User: A tyrosine on a loop marks one side of this site on the PDZ domain of human Synaptojanin-2-binding protein. The binder is an antibody Fv.

Target: EINLTRGPSGLGFNIVGGTDQQYVSNDSGIYVSRIKENGAAALDGRLQEGDKILSVNGQDLKNLLHQDAVDLFRNAGYAVSLRVQHRL

Starting binder: VH: QVQLVQSGAEVKKPGSSVKVSCKASGGTFSRLAISWVRQAPGQGLEYLGWINVLEGITKYNEKFKGRVTITADKSTSTAYMELSSLRSEDTAVYYCARNSDDSPFSPGELAYWGQGTMVTVSS VL: DVVMTQSPLSLPVTLGQPASISCRSSQSLEDFDDDDFLYWFQQRPGQSPRRLIYKGSNRDSGVPDRFSGSGSGTDFTLKISRVEAEDVGVYYCMQSWGLPPTFGQGTKLEIK

A model of the two together, with the target as the first chain:
Amino acid sequence: EINLTRGPSGLGFNIVGGTDQQYVSNDSGIYVSRIKENGAAALDGRLQEGDKILSVNGQDLKNLLHQDAVDLFRNAGYAVSLRVQHRL
Amino acid sequence: QVQLVQSGAEVKKPGSSVKVSCKASGGTFSRLAISWVRQAPGQGLEYLGWINVLEGITKYNEKFKGRVTITADKSTSTAYMELSSLRSEDTAVYYCARNSDDSPFSPGELAYWGQGTMVTVSS
Amino acid sequence: DVVMTQSPLSLPVTLGQPASISCRSSQSLEDFDDDDFLYWFQQRPGQSPRRLIYKGSNRDSGVPDRFSGSGSGTDFTLKISRVEAEDVGVYYCMQSWGLPPTFGQGTKLEIK
């Protein structure tokens, strides 16, 4: 739903969550913890802190370890498509 | 503006429990991740656990599993840490700390700290 | 647990001279944007810890610019370009990449 292009500073956000670091009760999902000023996500403007990220490039972020989610974002390439749900 | 105010010093006997409060002001309490950290006299810092205030979700350092309970009361903007089955090695200053406003819900940021609460465990 | 190792543990420094504190983690603290989940705290005698540096190199508001953080991955450094009397205290690094967050042993900075 949100399409980002990885800039020189990366995607421009941080995440929390995962099966080993559940942030929301009964939910192993991945959530946005910070939007970095002047990064790709901030310049796009649609991603918000507290959003749940459902998938990256079609890959479901359900039931992943935190590190596995980080690795998916790291390996997602320069054109990154996110499906998100505004949670908070 | 941002302030974390903790309850006063306590002297406890081995085997008892202690409950330390941490009242937060400044910012939105429901967006906080409140962490608890302790420091034994002359020693370093040791993380105990945290609470997501909005959902009431807690995580504890495995070392303290079963002895630490962290809670939050939204109506009073106050978090609590209770340590049970106290031992002399639990003598320490206990701190609460919270995330920054630009990293809501983030555990482990420890941007602002309370003044500390000395808990002394002696027979 | 991620182990954080600081050196030196004791650092006597002449006023006005530089100081450097090393922190090493047992695993990489980088995320997908190369942010390092590494933090530096100062604890003055008798006071609560105060955060100086977040995410490896970002100075908190109100922290003098003589403090800087550098490094990445597993190796991090806190530098004080010119030590002042008010800098006396214990300095801790902390990782928040994994649970639980863990601290280094602390570095006691003293004026000699």

How do they meet?

Expert: The heavy chain surrounds that residue, Tyr23, while the light chain reaches into a pocket between a strand and a helix. H: and L: mark the binder's chains, target residues have no prefix, and numbering is sequential along each chain. Every structure and every shift in binding here is computed, with no measurement to confirm it. Each mutant is compared with its parent, the best design so far.

User: What happens with H:W50L, L:D35T and L:W97N?

Expert: H:Trp50 rests on Tyr23, L:Asp35 bonds to Asn14 and Lys36, and L:Trp97 contacts Gln21 and Gln67. The substitutions are predicted to destabilize the complex greatly. No reliable pose emerges, though losing two aromatic rings and a salt bridge is a plausible cause.

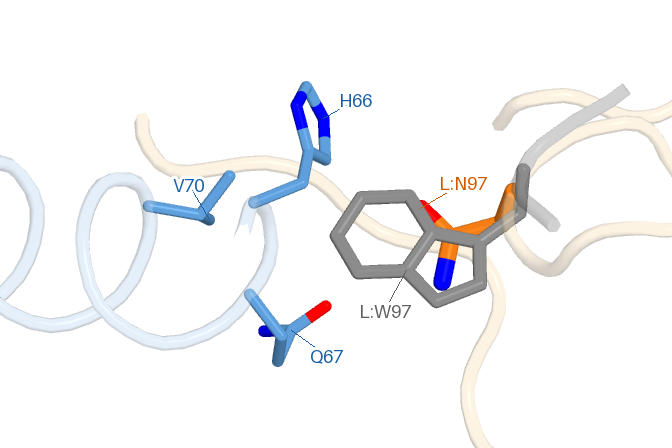
L:W97N near His66, Gln67 and Val70, with the old side chain gray, the new one orange and target residues blue. Dashes in these pictures mark polar contacts in a single prediction; the text goes by what most predictions agree on, which may be fewer bonds.

User: And H:S103Y with H:S106R?

Expert: H:Ser103 hydrogen-bonds to Arg34, and H:Ser106 grazes Tyr23 and Ser33. The prediction is that this pair probably destabilizes the complex. The tyrosine bonds to Asn14 and Arg34 and the arginine meets Val16, but H:Trp50 loses Tyr23. The added bulk may displace neighbouring contacts.

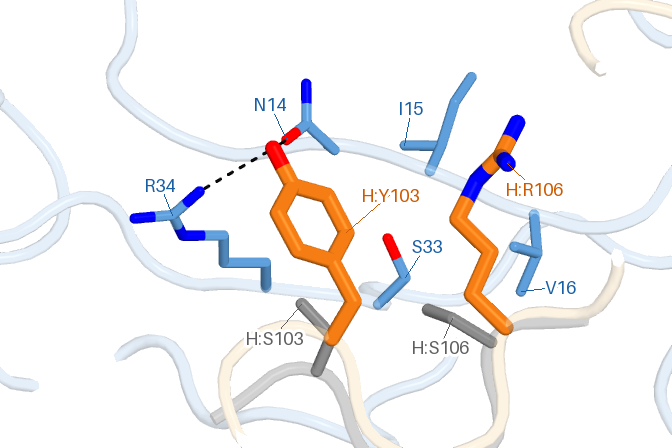
H:S103Y and H:S106R beside target Asn14, Val16, Ser33 and Arg34.

User: What about H:S103R with H:F105Y?

Expert: The serine bonds to Arg34, while H:Phe105 lies against Tyr23 and Gly50. This mutant is predicted to stabilize the complex and becomes the parent. H:Arg103 forms a salt bridge with Glu49, despite lying against positive Arg34. H:Tyr105 keeps the ring's contacts and adds Ser33 and Glu49. Better coverage around Glu49 may explain the gain, but neither substitution is isolated.

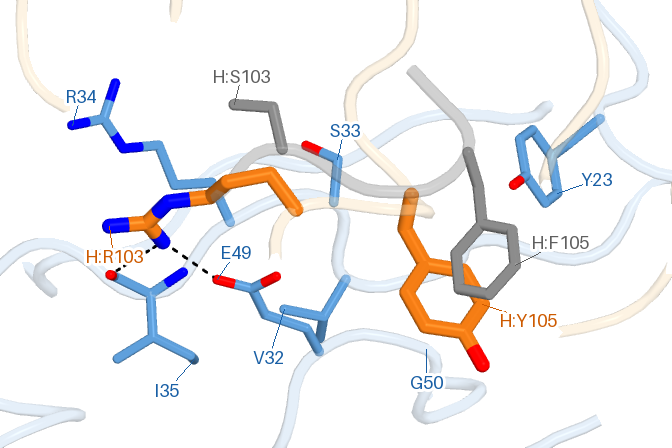
H:S103R and H:F105Y among target Tyr23, Ser33, Arg34, Glu49 and Gly50.

User: How do H:W50M, H:R103E and L:D35Q fare?

Expert: H:Trp50 touches Tyr23, H:Arg103 pairs with Glu49, and L:Asp35 holds Asn14 and Lys36. A large destabilization is predicted, with no dependable geometry. Both salt bridges would be lost, and the new glutamate could repel Glu49.

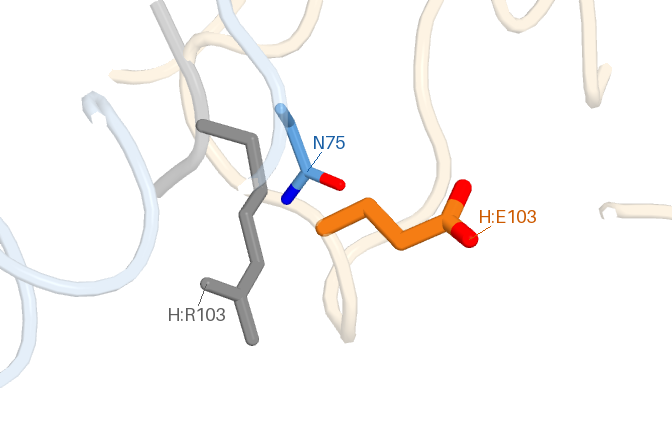
H:R103E near target Asn75, with the old binder overlaid on the new pose.

User: What do H:S106Q and L:W97G do?

Expert: In this parent, H:Ser106 bonds to the Ser33 backbone and L:Trp97 leans on His66 and Gln67. Replacing them is predicted to destabilize the complex severely. The pose is uncertain, but glycine offers the helix no side chain, and glutamine may be too long for serine's bond.

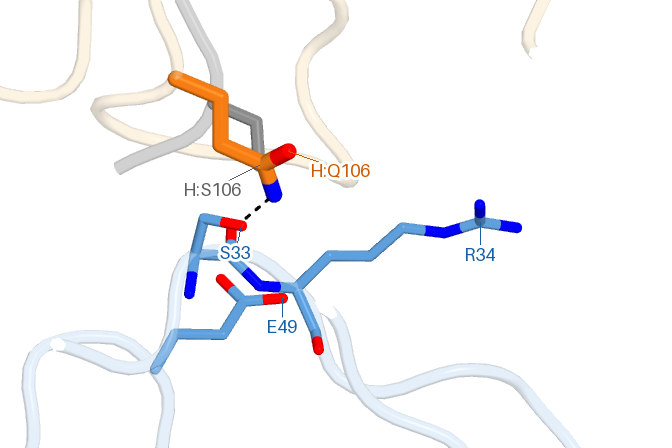
H:S106Q beside target Ser33, Arg34 and Glu49.

User: And H:E55Y, H:Y105K and L:L99S?

Expert: H:Glu55 and L:Leu99 only brush Leu88 and Gln21, respectively, whereas H:Tyr105 sits among Tyr23, Ser33, Glu49 and Gly50. The complex is predicted to be strongly destabilized, and the binder cannot be placed reliably. The lost ring is the natural suspect, though all three could contribute.

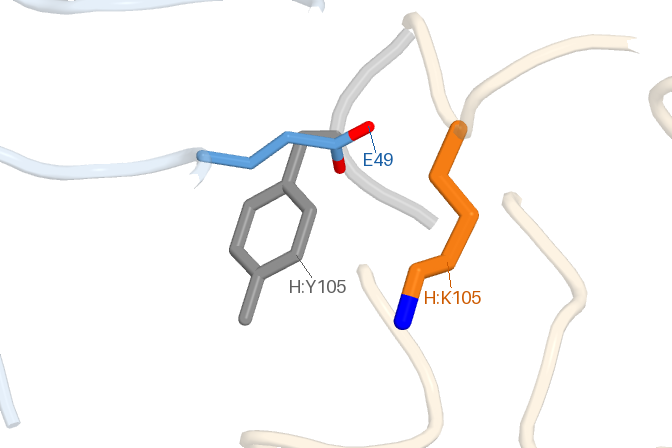
H:Y105K near target Glu49, with the old binder overlaid on the new pose.

User: What about H:E55V, H:D102N and H:Y105S?

Expert: H:Glu55 skims Leu88 and H:Asp102 skims Glu49, while H:Tyr105 fills its niche beside Tyr23. This set is also predicted to destabilize the complex greatly, leaving the pose unresolved. That fits a need for a ring at H:105, although both mutants that remove it also change H:Glu55.

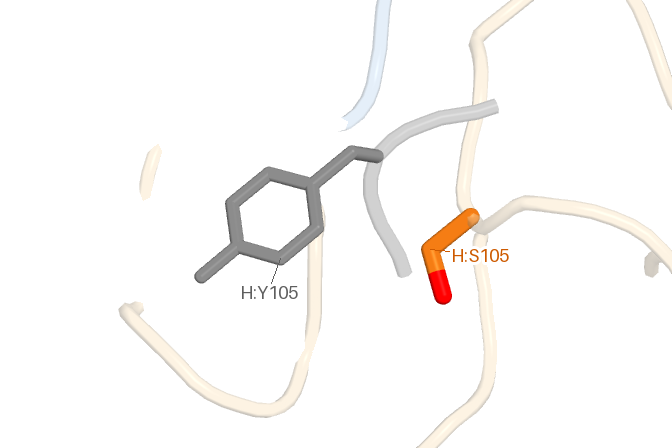
H:Y105S with the old binder overlaid on the new pose and no target residue close enough to draw.

User: How about H:P104M, L:F32M and L:K55Y?

Expert: H:Pro104 grazes Tyr23, and L:Lys55 bonds to Asn14 near Arg34. L:Phe32 fills the pocket of Leu11, Phe13, Ile15, Val70, Phe73 and Arg74. Predicted stability falls sharply, with no trustworthy structure. Flexible methionine may fill the pocket poorly, and losing proline may loosen CDR-H3.

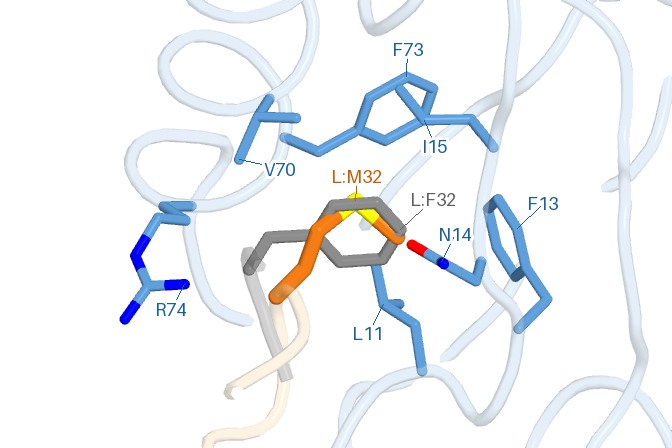
L:F32M among target Leu11, Phe13, Ile15, Val70, Phe73 and Arg74.

User: What happens with H:R103H and H:S106T?

Expert: H:Arg103 pairs with Glu49 beside Arg34, and H:Ser106 bonds to the Ser33 backbone. The pair is predicted to stabilize the complex slightly and is carried forward. Histidine hydrogen-bonds to both Arg34 and Glu49, threonine keeps the backbone bond, and H:Asp101 gains a salt bridge with Arg34. A largely neutral histidine may suit these opposite charges better than arginine, though threonine could share the credit.

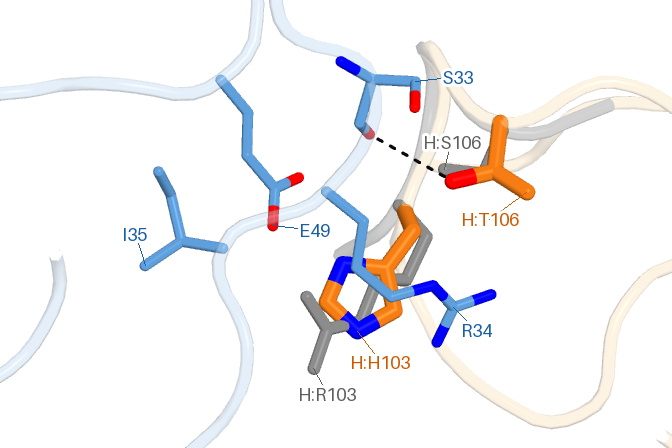
H:R103H and H:S106T beside target Ser33, Arg34 and Glu49.

User: And H:T106L with L:W97Y?

Expert: H:Thr106 bonds to the Ser33 backbone, and L:Trp97 covers His66 and Gln67. The mutant is predicted to destabilize the complex greatly. Tyrosine keeps His66 and bonds to Gln67, but leucine merely rests against Ser33. H:Asp101 also loses its bridge to Arg34, and H:His103 its bond to Glu49, suggesting a disrupted polar network around CDR-H3.

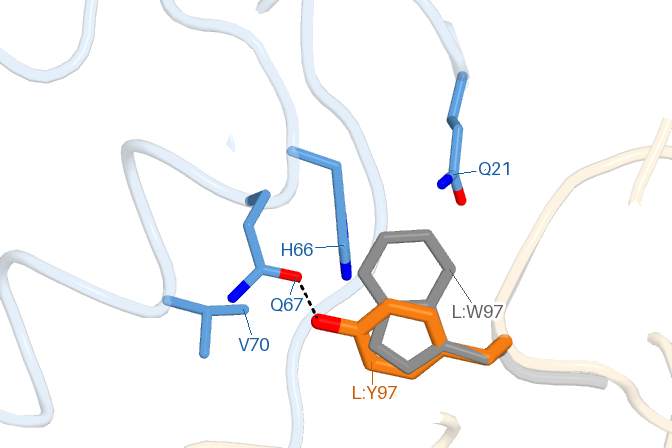
L:W97Y near target Gln21, His66, Gln67 and Val70.

User: What do H:P104Y and L:D35H do?

Expert: H:Pro104 lightly touches Tyr23 and Glu49, and L:Asp35 bonds to Asn14 and Lys36. Strong destabilization of the complex is predicted, with no settled pose. Removing the charge facing Lys36 or the proline's rigidity could be responsible.

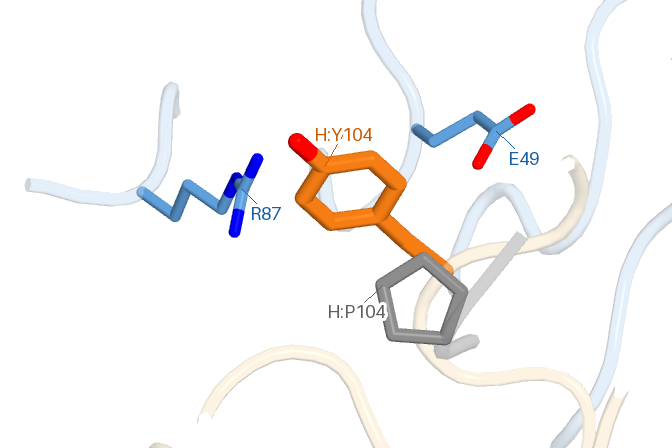
H:P104Y near target Glu49 and Arg87.

User: How do H:K59N, L:F32V and L:L99H fare?

Expert: H:Lys59 bonds to the Gln22 backbone, L:Phe32 occupies the pocket, and L:Leu99 lies against Gln21. These substitutions are predicted to destabilize the complex. Asparagine and histidine preserve their predecessors' contacts, but valine no longer reaches Val70 or Arg74. An underfilled pocket is a likely cause, alongside lost heavy-chain contacts with Arg34 and Arg87.

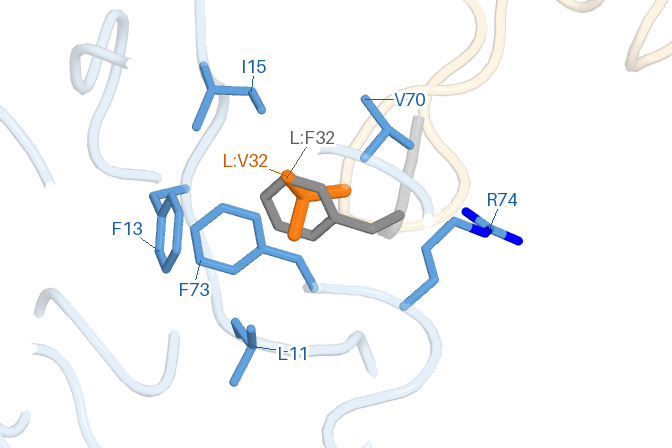
L:F32V among target Leu11, Phe13, Ile15, Val70, Phe73 and Arg74.

User: What about L:D33L with L:K55Y?

Expert: L:Asp33 touches Gly10, bonds to the Leu11 and Gly12 backbone, and pairs with Lys36. L:Lys55 sits near Arg34. The complex is predicted to be severely destabilized, and its geometry is unclear. The aspartate seems to imitate the terminal carboxylate of a PDZ ligand, which leucine cannot do. However, L:K55Y also appears in an earlier unfavorable mutant and may contribute.

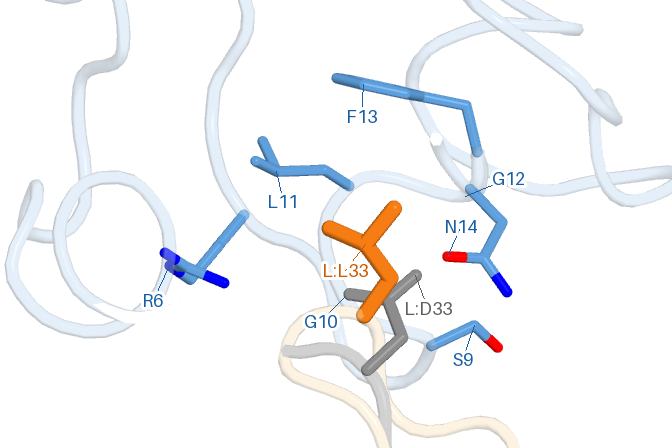
L:D33L beside target Gly10, Leu11, Gly12 and Phe13.

User: And H:I57V with L:D31N?

Expert: H:Ile57 rests on Tyr23, while L:Asp31 bonds to Asn14 and, through its backbone, to Arg74. Though conservative, the pair is predicted to destabilize the complex greatly. No reliable pose results, and the old contacts do not explain so large an effect.

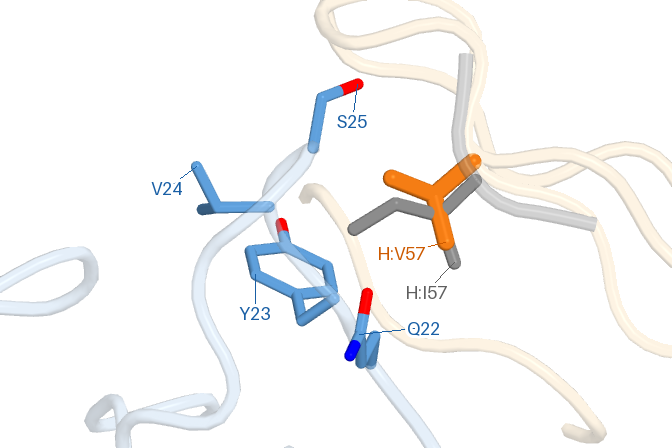
H:I57V near target Gln22, Tyr23, Val24 and Ser25, with the old binder overlaid on the new pose.

User: What happens with H:H103R and L:P100I?

Expert: H:His103 bonds to Arg34 and Glu49, and L:Pro100 has no lasting target contact. This mutant is predicted to destabilize the complex slightly. Arginine regains the Glu49 salt bridge but puts positive charge beside Arg34 again, while isoleucine makes no consistent contact. That fits a mild preference for histidine without proving it.

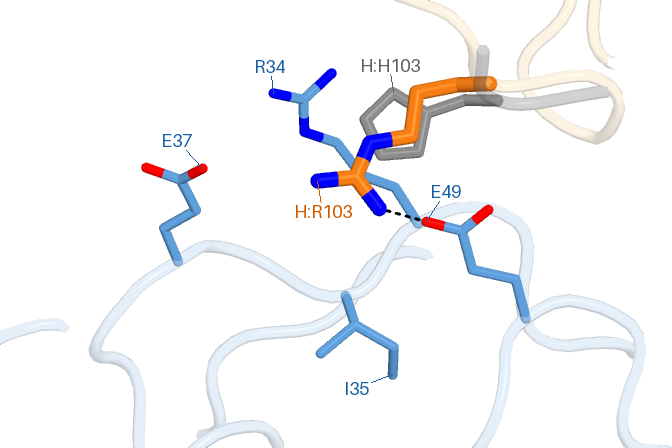
H:H103R beside target Arg34, Ile35, Glu37 and Glu49.

User: How about H:K59S with L:W97L?

Expert: H:Lys59 reaches the Gln22 backbone, and L:Trp97 lies on His66 and Gln67. The prediction is a destabilized complex. Serine scarcely reaches Gln22, and leucine only skims Gln21, His66 and Gln67, so the smaller side chains probably leave gaps.

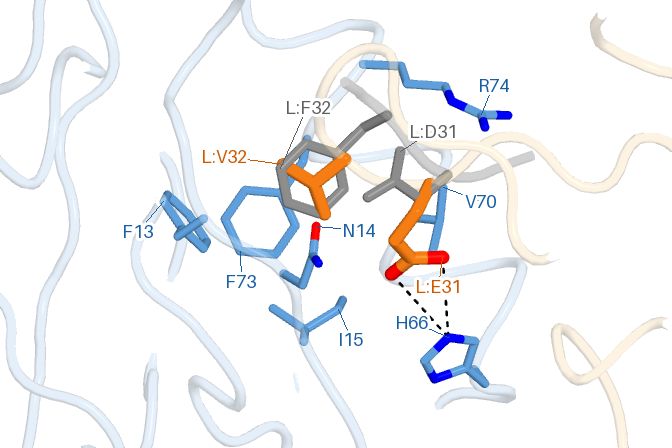
L:D31E and L:F32V among target Phe13, Asn14, Ile15, Val70 and Arg74.

User: That pair aside, what about L:D31E with L:F32V?

Expert: L:Asp31 bonds to Asn14 and Arg74, next to L:Phe32 in the pocket. The pair is predicted to destabilize the complex greatly, without a dependable pose. Valine again probably underfills the pocket, and the longer glutamate may misalign CDR-L1.

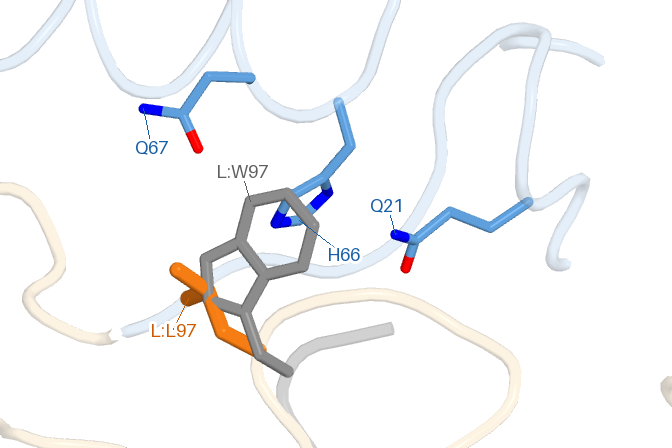
L:W97L near target Gln21, His66 and Gln67.

User: What do H:P107H, L:G98T and L:P100I do?

Expert: H:Pro107 rests on Val16, L:Gly98 grazes Gln21, and L:Pro100 makes no lasting contact. Together they are predicted to stabilize the complex greatly, giving a new parent. Threonine settles against Gln21, histidine only brushes Val16, and isoleucine still has no steady partner. H:Lys59 also gains Tyr23. A closer fit along that target loop may be the reason, perhaps helped by releasing two prolines, but no single substitution can be credited.

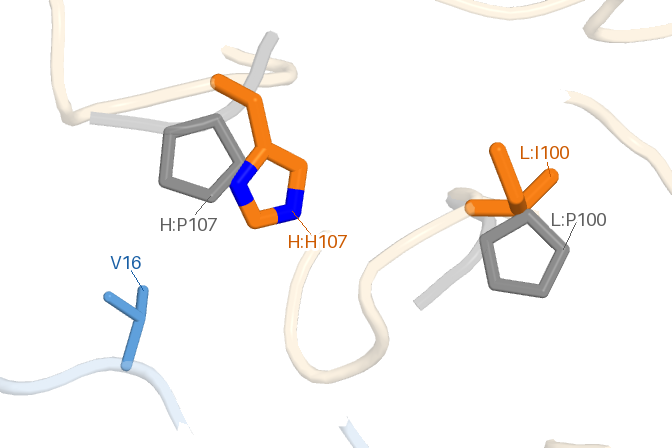
H:P107H and L:P100I with target Val16.

User: And H:I57W with L:D35W?

Expert: H:Ile57 touches Tyr23, and L:Asp35 bonds to Asn14 and Lys36. The pair is predicted to destabilize the complex. H:Trp57 spreads over Tyr23, Val24 and Arg87, but L:Trp35 merely leans on Lys36, and light-chain contacts with Gln21 are lost. Extra surface apparently cannot repay the missing polar bonds.

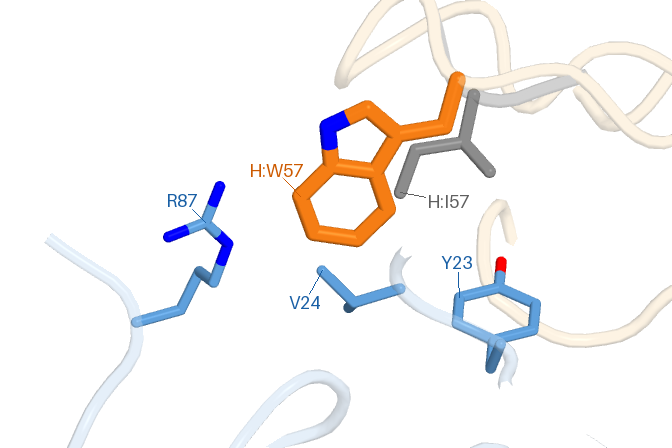
H:I57W beside target Tyr23, Val24 and Arg87.

User: Which design is best overall, and what does this target want?

Expert: The best carries H:S103H, H:F105Y, H:S106T, H:P107H, L:G98T and L:P100I, and its complex is predicted to be far more stable than the starting one.

Final binder: VH: QVQLVQSGAEVKKPGSSVKVSCKASGGTFSRLAISWVRQAPGQGLEYLGWINVLEGITKYNEKFKGRVTITADKSTSTAYMELSSLRSEDTAVYYCARNSDDHPYTHGELAYWGQGTMVTVSS VL: DVVMTQSPLSLPVTLGQPASISCRSSQSLEDFDDDDFLYWFQQRPGQSPRRLIYKGSNRDSGVPDRFSGSGSGTDFTLKISRVEAEDVGVYYCMQSWTLIPTFGQGTKLEIK

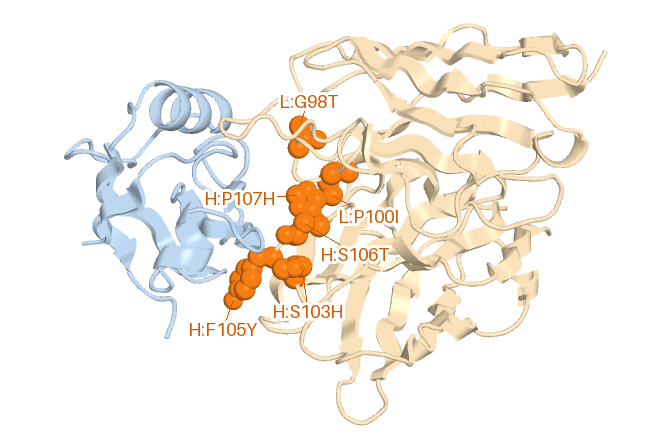
The whole final complex, with the target pale blue, the binder pale orange and side chains that differ from the start as orange spheres.

In CDR-L1, the predictions favor phenylalanine at L:32 to fill the hydrophobic pocket, with aspartates at L:31, L:33 and L:35 serving Asn14, the Leu11–Phe13 backbone and Lys36. In CDR-L3, they favor tryptophan at L:97 against the helix, with L:Thr98 and L:Leu99 at Gln21.

On the heavy chain, they favor enclosing Tyr23 with H:Trp50, H:Ile57, H:Lys59 and an aromatic ring at H:105. Histidine at H:103 suits the Arg34–Glu49 pair, acidic H:Asp101 and H:Glu109 balance Arg34, and a small hydroxyl side chain at H:106 reaches the Ser33 backbone.

Mutants that shrink the interface aromatics, remove the CDR-L1 acids or put bulk at H:106 are all predicted to fare worse. Because every mutant combines substitutions, these preferences for individual positions remain inferences.